User: The target is DndE, a DNA sulfur modification protein from Eubacteriales: MGFRLKTSKKTKEIFEEIGKSSNLKPFALSKIAVSLSLKDKTSIDDYENNDIDGLELQRSTVTGEFDAIFKALIEVNLNRNIDDDEYYPHYMKLHMDRGAELLLNRYKYSGGNLEKFLRNALNKGDANL

The starting binder is a nanobody: QVQLVESGGGLVQPGGSLRLSCAASGFTISEKAVTWVRQAPGKGPEWIATIYPQNMIDYDDSTKGRFTISRDNAKNTLYLQMTSLKPEDTALYYCAKLKPGGKISENLDGYYRGPGTQVTVSS

Computed backbone of the complex, before any changes:
């Protein structure tokens, strides 16, 4: 069965815009977006986005070797266990779409100097974003 | 004691419509991902659609636009509305829900599923 993650159209547009200016690929932007969303204090269950007309992303590309870690982080964020098909694509998609919106806000706040912002965050490891 | 029981199948002419039902018990249908699958003789299972909590819905491209997944939370029942049916849609249709701790798989080894309901599209 092909349980595929499909982002919202807005997420596709955000990743394309930031990707042009930063040379970051969608799979790198997706990990950054999910990380920003996981740090957000608002519950992901309060976030709704049923648009799936964006990018189609394969699980191995999005999570790579860290699939079990991403699932654990999402379950900690929810404070409950979830089934594998609720983790991916459902909650991963919600975190990615919310995270893309947060990433766009950071990009706008930086005046378009997102590469400097992201480079500083990546050089300091888990620096707060 | 999760149970899934499908109904609504039958013989229909090409271009016809059917609505399939999947009565669920042992879990709350609005809180879990629940899936329609079909299997034609001699073929492996073919995913059709999944509905998620908060009503996110994903369809296989081959049936998108012709088939609609939905649920009635008060009746704890999943539906598949099929239109513009073709002979190629002839299959055993069943609903499925991943077991706790199960992994997504093409052979449904980790899923609860029902006995299915037969849909036959024939002149």
């Amino acid at each position: 069965m092909g349980f595929r993650l499909k982002t919202s159209k807005k997420t596709k547009e955000i990743f394309e815009e930031i990707g042009k200016s930063s040379n970051l690929k969608p799979f790198a932007l997706s990990k950054i977006a999910v990380s920003l969303s996981l740090k957000d204090k608002t519950s992901i269950d309060d976030y709704e986005n049923n648009d799936i007309d964006g990018l189609e992303l394969q699980r191995s590309t999005v999570t790579g070797e860290f699939d079990a870690i991403f699932k654990a982080l999402i379950e900690v964020n929810l404070n409950r266990n979830i089934d594998d098909d609720e983790y991916y694509p459902h909650y991963m998609k919600l975190h990615m779409d919310r995270g893309a919106e947060l990433l766009l806000n950071r990009y706008k706040y930086s005046g378009g100097n997102l590469e400097k912002f992201l480079r500083n965050a990546l050089n300091k490891g888990d620096a707060n974003l | 004691q999760v149970q899934l029981v499908e109904s609504g199948g039958g013989l229909v002419q090409p271009g016809g419509s059917l609505r399939l039902s999947c009565a669920a018990s042992g879990f709350t249908i609005s809180e879990k991902a629940v899936t329609w699958v079909r299997q034609a003789p001699g073929k492996g299972p073919e995913w059709i659609a999944t509905i998620y909590p908060q009503n996110m819905i994903d369809y296989d491209d081959s049936t998108k636009g012709r088939f609609t997944i939905s649920r009635d939370n008060a009746k704890n029942t999943l539906y598949l509305q099929m239109t513009s049916l073709k002979p190629e849609d002839t299959a055993l249709y069943y609903c499925a829900k991943l077991k706790p701790g199960g992994k997504i798989s093409e052979n449904l080894d980790g899923y609860y599923r029902g006995p299915g309901t037969q849909v036959t599209v024939s002149s």

Where do they meet?

Advisor: Numbering each chain sequentially, binder Trp47 and Thr50 cover target Phe3, while Tyr52 and Met56 in CDR2 lie against the target helix bearing His90. Binder Lys32, Lys97 and Leu98 face the target's acidic stretch from Asp83 to Glu86. All structures and binding changes here are predictions, not measurements. Each round mutates the template, the best binder so far.

User: Is binding preserved with p.Lys32Asn?

Advisor: No, predicted binding is greatly reduced. This CDR1 lysine forms a salt bridge with target Asp83. With the shorter, neutral asparagine, no reliable bound arrangement emerges.

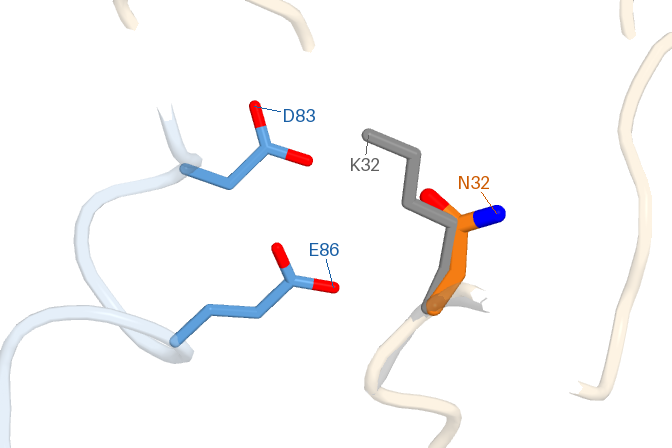
The p.Lys32Asn site near target Asp83 and Glu86, with the old side chain gray, the new one orange and target residues blue. Throughout, dashed lines are the polar contacts of just the one model drawn; the description keeps to bonds found in a majority of the models.

User: Is p.Pro53Glu worse than the template?

Advisor: Yes, it is predicted to be far worse. The backbone of this CDR2 proline hydrogen-bonds to target His90, whereas the variant cannot be placed confidently. Negative charge may be unwelcome beside target Glu86.

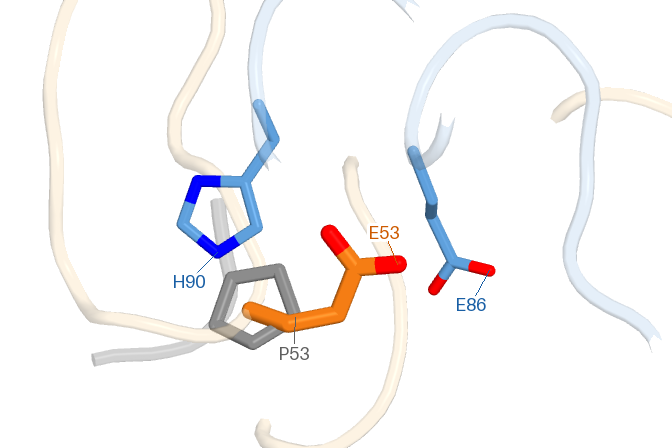
The p.Pro53Glu variant laid onto the earlier pose, with target Glu86 and His90.

User: Does p.Tyr59Arg hurt or help?

Advisor: Neither, in the prediction. The CDR2 tyrosine only grazes target Arg4 and Lys6, and arginine finds no lasting partner, so little seems at stake.

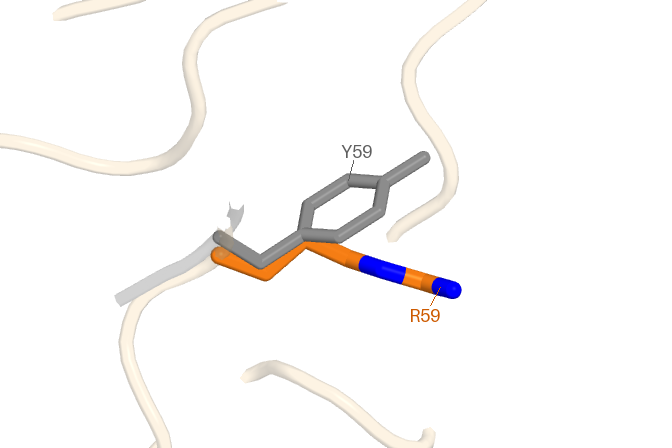
The p.Tyr59Arg site, with no target residue close enough to draw.

User: With p.Met56Asn and p.Tyr111Met, does it bind less or more avidly?

Advisor: Much less avidly, as modelled. Binder Met56 rests against target Ile52, His90 and Lys93, and Tyr111 in CDR3 skims target Phe3. The variant has no dependable pose. Lost nonpolar packing is plausible, but either mutation could be responsible.

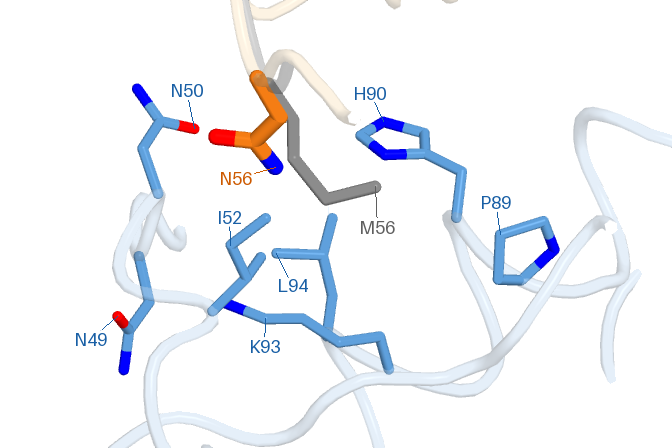
The p.Met56Asn site laid onto the earlier pose, with target residues including Ile52, His90 and Lys93.

User: Does binding survive p.Ile57Lys?

Advisor: Yes, predicted binding is essentially preserved. Either CDR2 side chain merely brushes target Ile52. Binder Tyr59 gains a backbone hydrogen bond to target Arg4, without evident benefit.

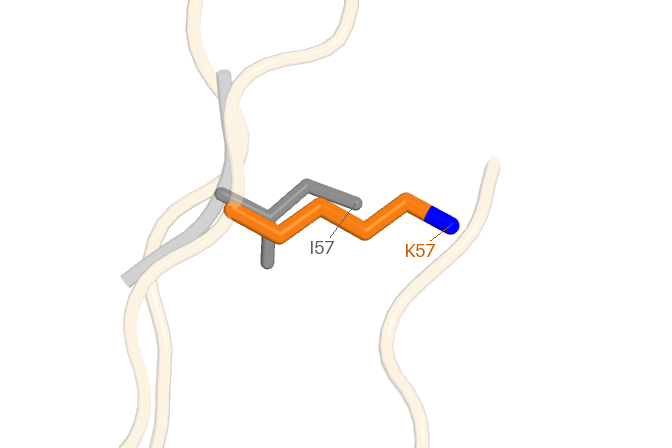
The p.Ile57Lys site, with no target residue within drawing range.

User: Is p.Ser105Thr worse at binding?

Advisor: No, it is predicted to be comparable. Both small hydroxyl residues in CDR3 scarcely reach target Met1. The starting design remains the template.

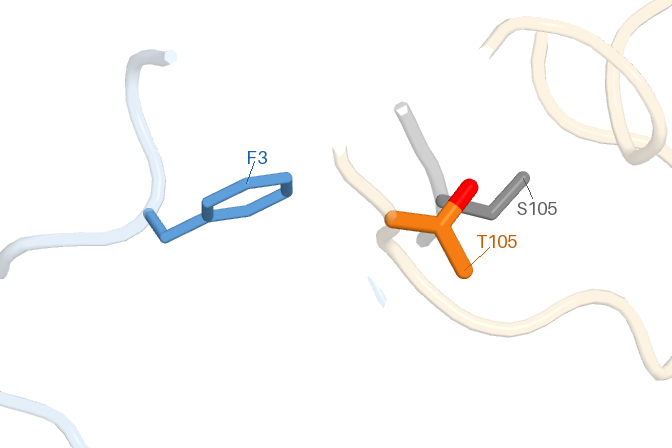
The p.Ser105Thr site with target Phe3.

User: Say whether p.Asp58Gln hurts or helps.

Advisor: It helps predicted binding and enters the template. In CDR2, aspartate contacts target Ile52 and forms a salt bridge with Lys6. Glutamine instead hydrogen-bonds to the backbone of target Arg4. Its longer, neutral amide apparently suits this spot better than the charge pair.

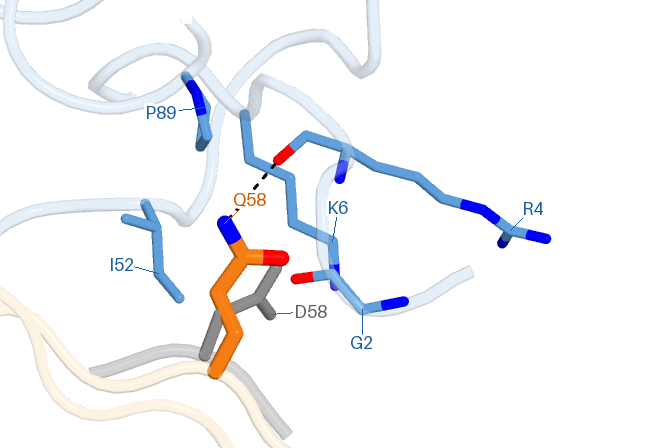
The p.Asp58Gln site with target residues including Arg4, Lys6 and Ile52.

User: Do p.Leu98Tyr and p.Pro100Asn make binding less or more avid?

Advisor: Far less avid, by prediction. In CDR3, Leu98 lies against target Asp84 and Asp85, while tyrosine shifts to Asp83 and Asp84. Binder position 100 stays marginal to Asp83. Backbone hydrogen bonds appear from binder Gly101 to target Lys71 and binder Ile104 to target Asp84, so the contacts don't readily explain the loss.

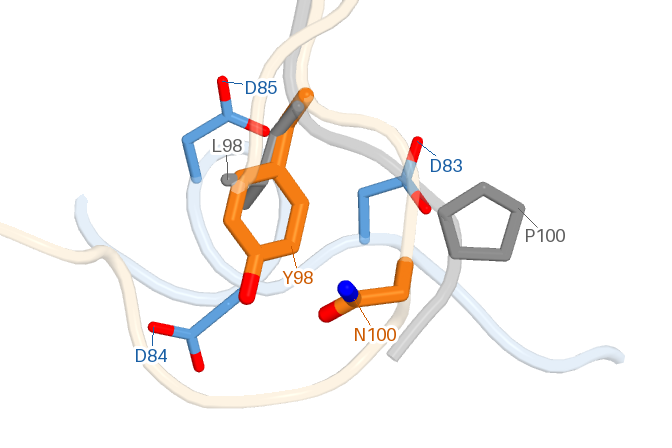
The p.Leu98Tyr and p.Pro100Asn sites with target Asp83, Asp84 and Asp85.

User: Is binding preserved with p.Gln54Lys and p.Ile104Pro?

Advisor: Preserved and improved, the prediction says, so both carry forward. In CDR2, Lys54 keeps glutamine's hydrogen bonds with target Asp45 and Asn50 but loses the one to His90. In CDR3, Pro104 keeps target Phe3 and trades Asp85 for Asp84, which binder Lys103 now also touches. Lysine may suit the acidic surroundings and proline may stiffen the loop, but their effects aren't separated.

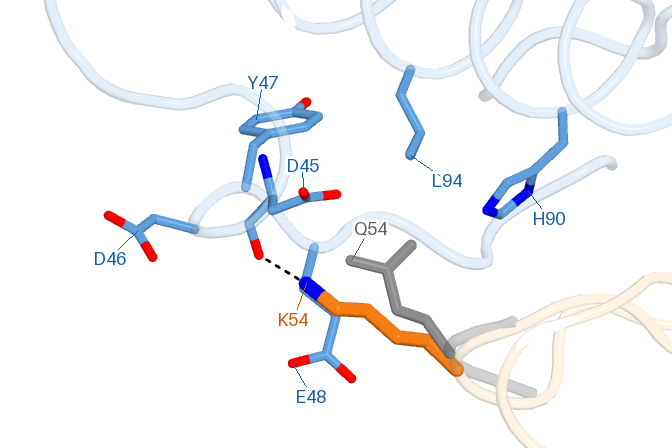
The p.Gln54Lys site with target residues including Asp45, Glu48 and His90.

User: Is the variant with p.Glu106Asp and p.Asn107Ser worse than this template?

Advisor: No, computed binding is comparable, and the template stands. In CDR3, Asp106 keeps the contact with target Met1 and adds a hydrogen bond to its backbone, while position 107 remains unengaged. Binder Lys103 loses a salt bridge to target Asp84, perhaps cancelling any gain.

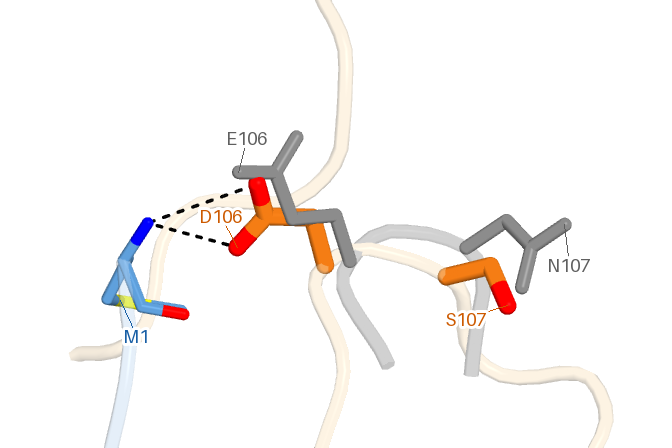
The p.Glu106Asp and p.Asn107Ser sites with target Met1.

User: On this template, does p.Lys32Asn hurt or help?

Advisor: It hurts predicted binding severely. Lysine here bridges both target Asp83 and Glu86. Asparagine hardly reaches either, suggesting it is too short to engage them.

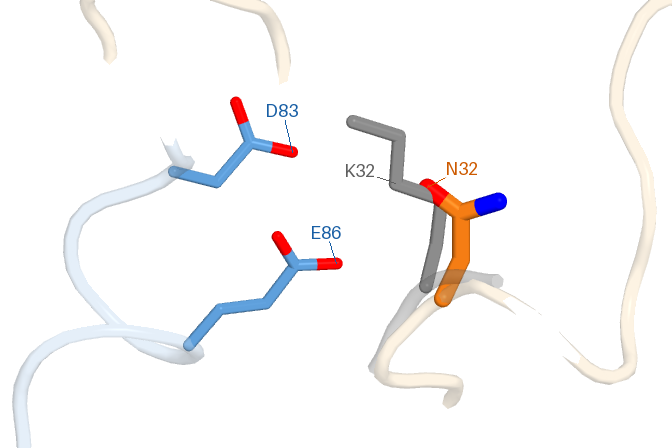
The p.Lys32Asn site with target Asp83 and Glu86.

User: Does the p.Tyr111Arg variant bind less or more avidly?

Advisor: Far less avidly, as computed. Tyrosine only skims target Phe3, yet with arginine no convincing pose appears. So faint a contact doesn't explain this; the ring may support CDR3 itself.

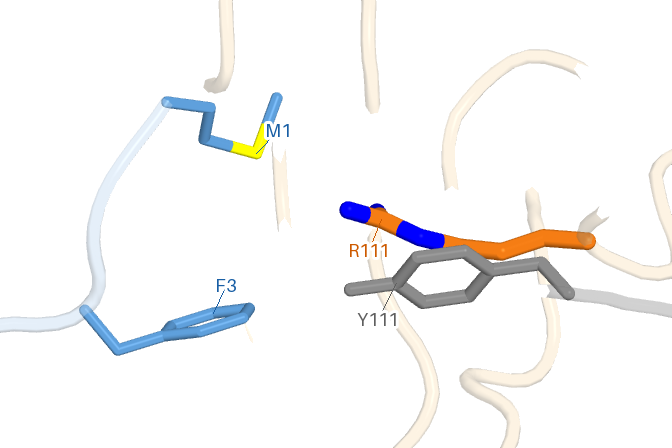
The p.Tyr111Arg site with target Met1 and Phe3.

User: Does binding hold up with p.Thr50Val?

Advisor: It is predicted to improve, and Val50 joins the template. This CDR2 threonine by now only grazes target Phe3, whereas valine packs against it. A methyl probably suits the aromatic ring better than a hydroxyl. Binder Gln58 also gains contact with Phe3, although Pro104 leaves it and Lys103 loses its salt bridge to target Asp84.

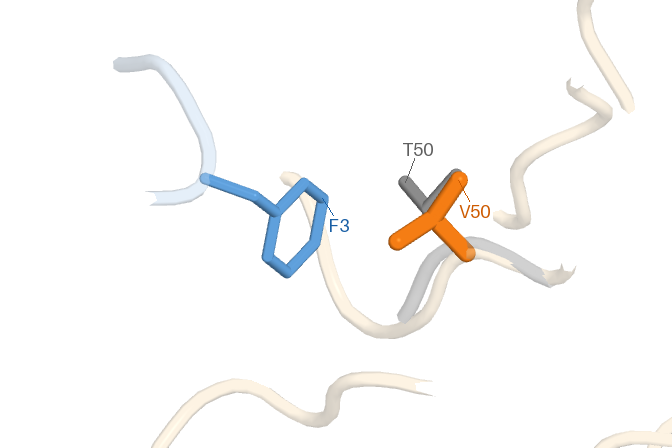
The p.Thr50Val site with target Phe3.

User: Is binding worse with p.Lys32His and p.Glu106Asp?

Advisor: No, it is modelled as comparable, so neither is adopted. Histidine exchanges the salt bridge to target Asp83 for packing and a hydrogen bond with Glu86. Binder Asp106 bonds to the backbone of target Met1, and binder Met56 gains contact with target Asn50. A salt bridge at position 32 thus seems replaceable.

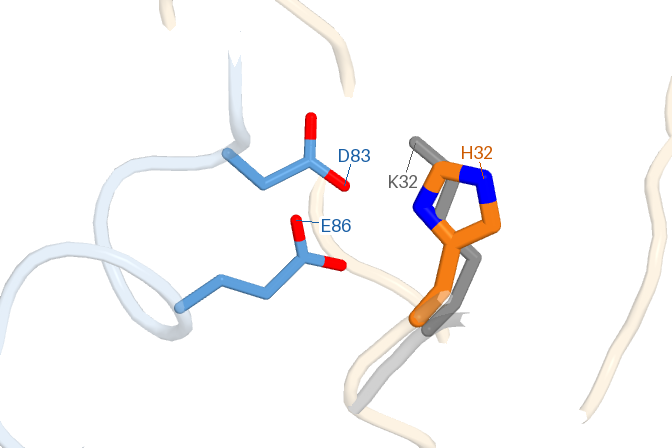
The p.Lys32His site with target Asp83 and Glu86.

User: Does p.Lys32His with p.Pro53Ala hurt or help?

Advisor: The pair helps predicted binding, and both enter the template. His32 hydrogen-bonds to target Asp83. Position 53 gives up packing against target His90 for a backbone hydrogen bond to Glu86. Binder Ala33 and Tyr52 also close on Glu86, while Lys54 shifts its packing from target Glu48 to His90. Alanine offers the backbone NH that proline lacks, which may matter, though it isn't tested alone.

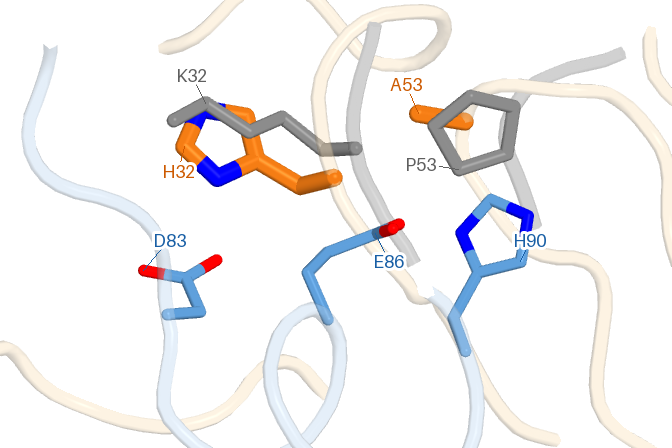
The p.Lys32His and p.Pro53Ala sites with target Asp83, Glu86 and His90.

User: Is binding less or more avid with p.His32Asn and p.Met56Thr?

Advisor: Less avid, by prediction, so the template stays. Asn32 loses the hydrogen bond to target Asp83. Thr56 swaps methionine's packing against target Ile52, His90 and Lys93 for hydrogen bonds to Asn50, and binder Lys54 gains packing against target Asp45. Either loss could outweigh these gains.

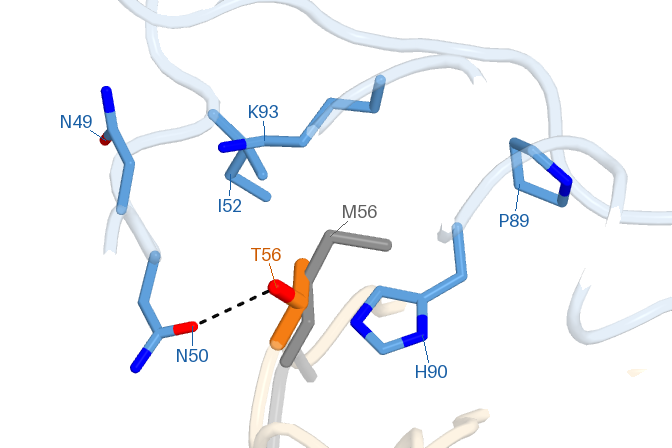
The p.Met56Thr site with target residues including Asn50, Ile52, His90 and Lys93.

User: Which design is best overall?

Advisor: The one carrying p.Lys32His, p.Thr50Val, p.Pro53Ala, p.Gln54Lys, p.Asp58Gln and p.Ile104Pro: QVQLVESGGGLVQPGGSLRLSCAASGFTISEHAVTWVRQAPGKGPEWIAVIYAKNMIQYDDSTKGRFTISRDNAKNTLYLQMTSLKPEDTALYYCAKLKPGGKPSENLDGYYRGPGTQVTVSS

It is predicted to bind far better than the start, with a confidently modelled interface.

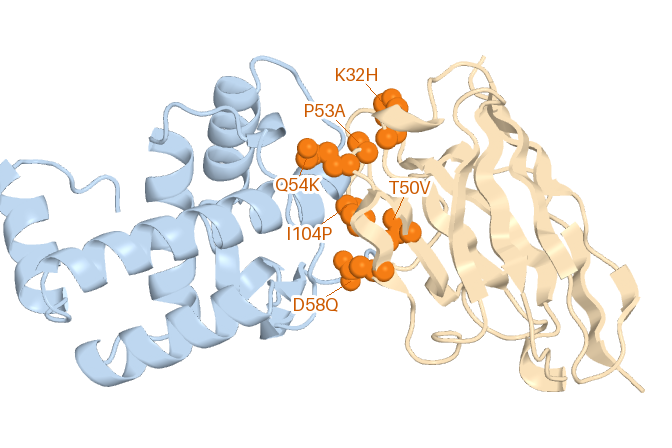
The final complex, target pale blue and binder pale orange, with changed side chains as orange spheres.

User: What does this target want from a binder?

Advisor: At the target's acidic stretch, the predictions favor hydrogen-bond donors with reach: histidine or lysine at binder position 32, alongside Lys97, and a small Ala53 whose backbone meets target Glu86. Binder Leu98 and Pro104 supply packing nearby.

At the target's N-terminus, they favor nonpolar Val50 beside Trp47 over target Phe3, and an amide at binder position 58 for the Arg4 backbone. Around target His90, the favored binder presents aromatic Tyr52, long nonpolar Met56 and positive Lys54, which pairs with target Glu48.

They disfavor asparagine at 32, glutamate at 53 and arginine at 111. Short polar residues at 56 and tyrosine at 98 also look risky, though that evidence comes only from paired mutations.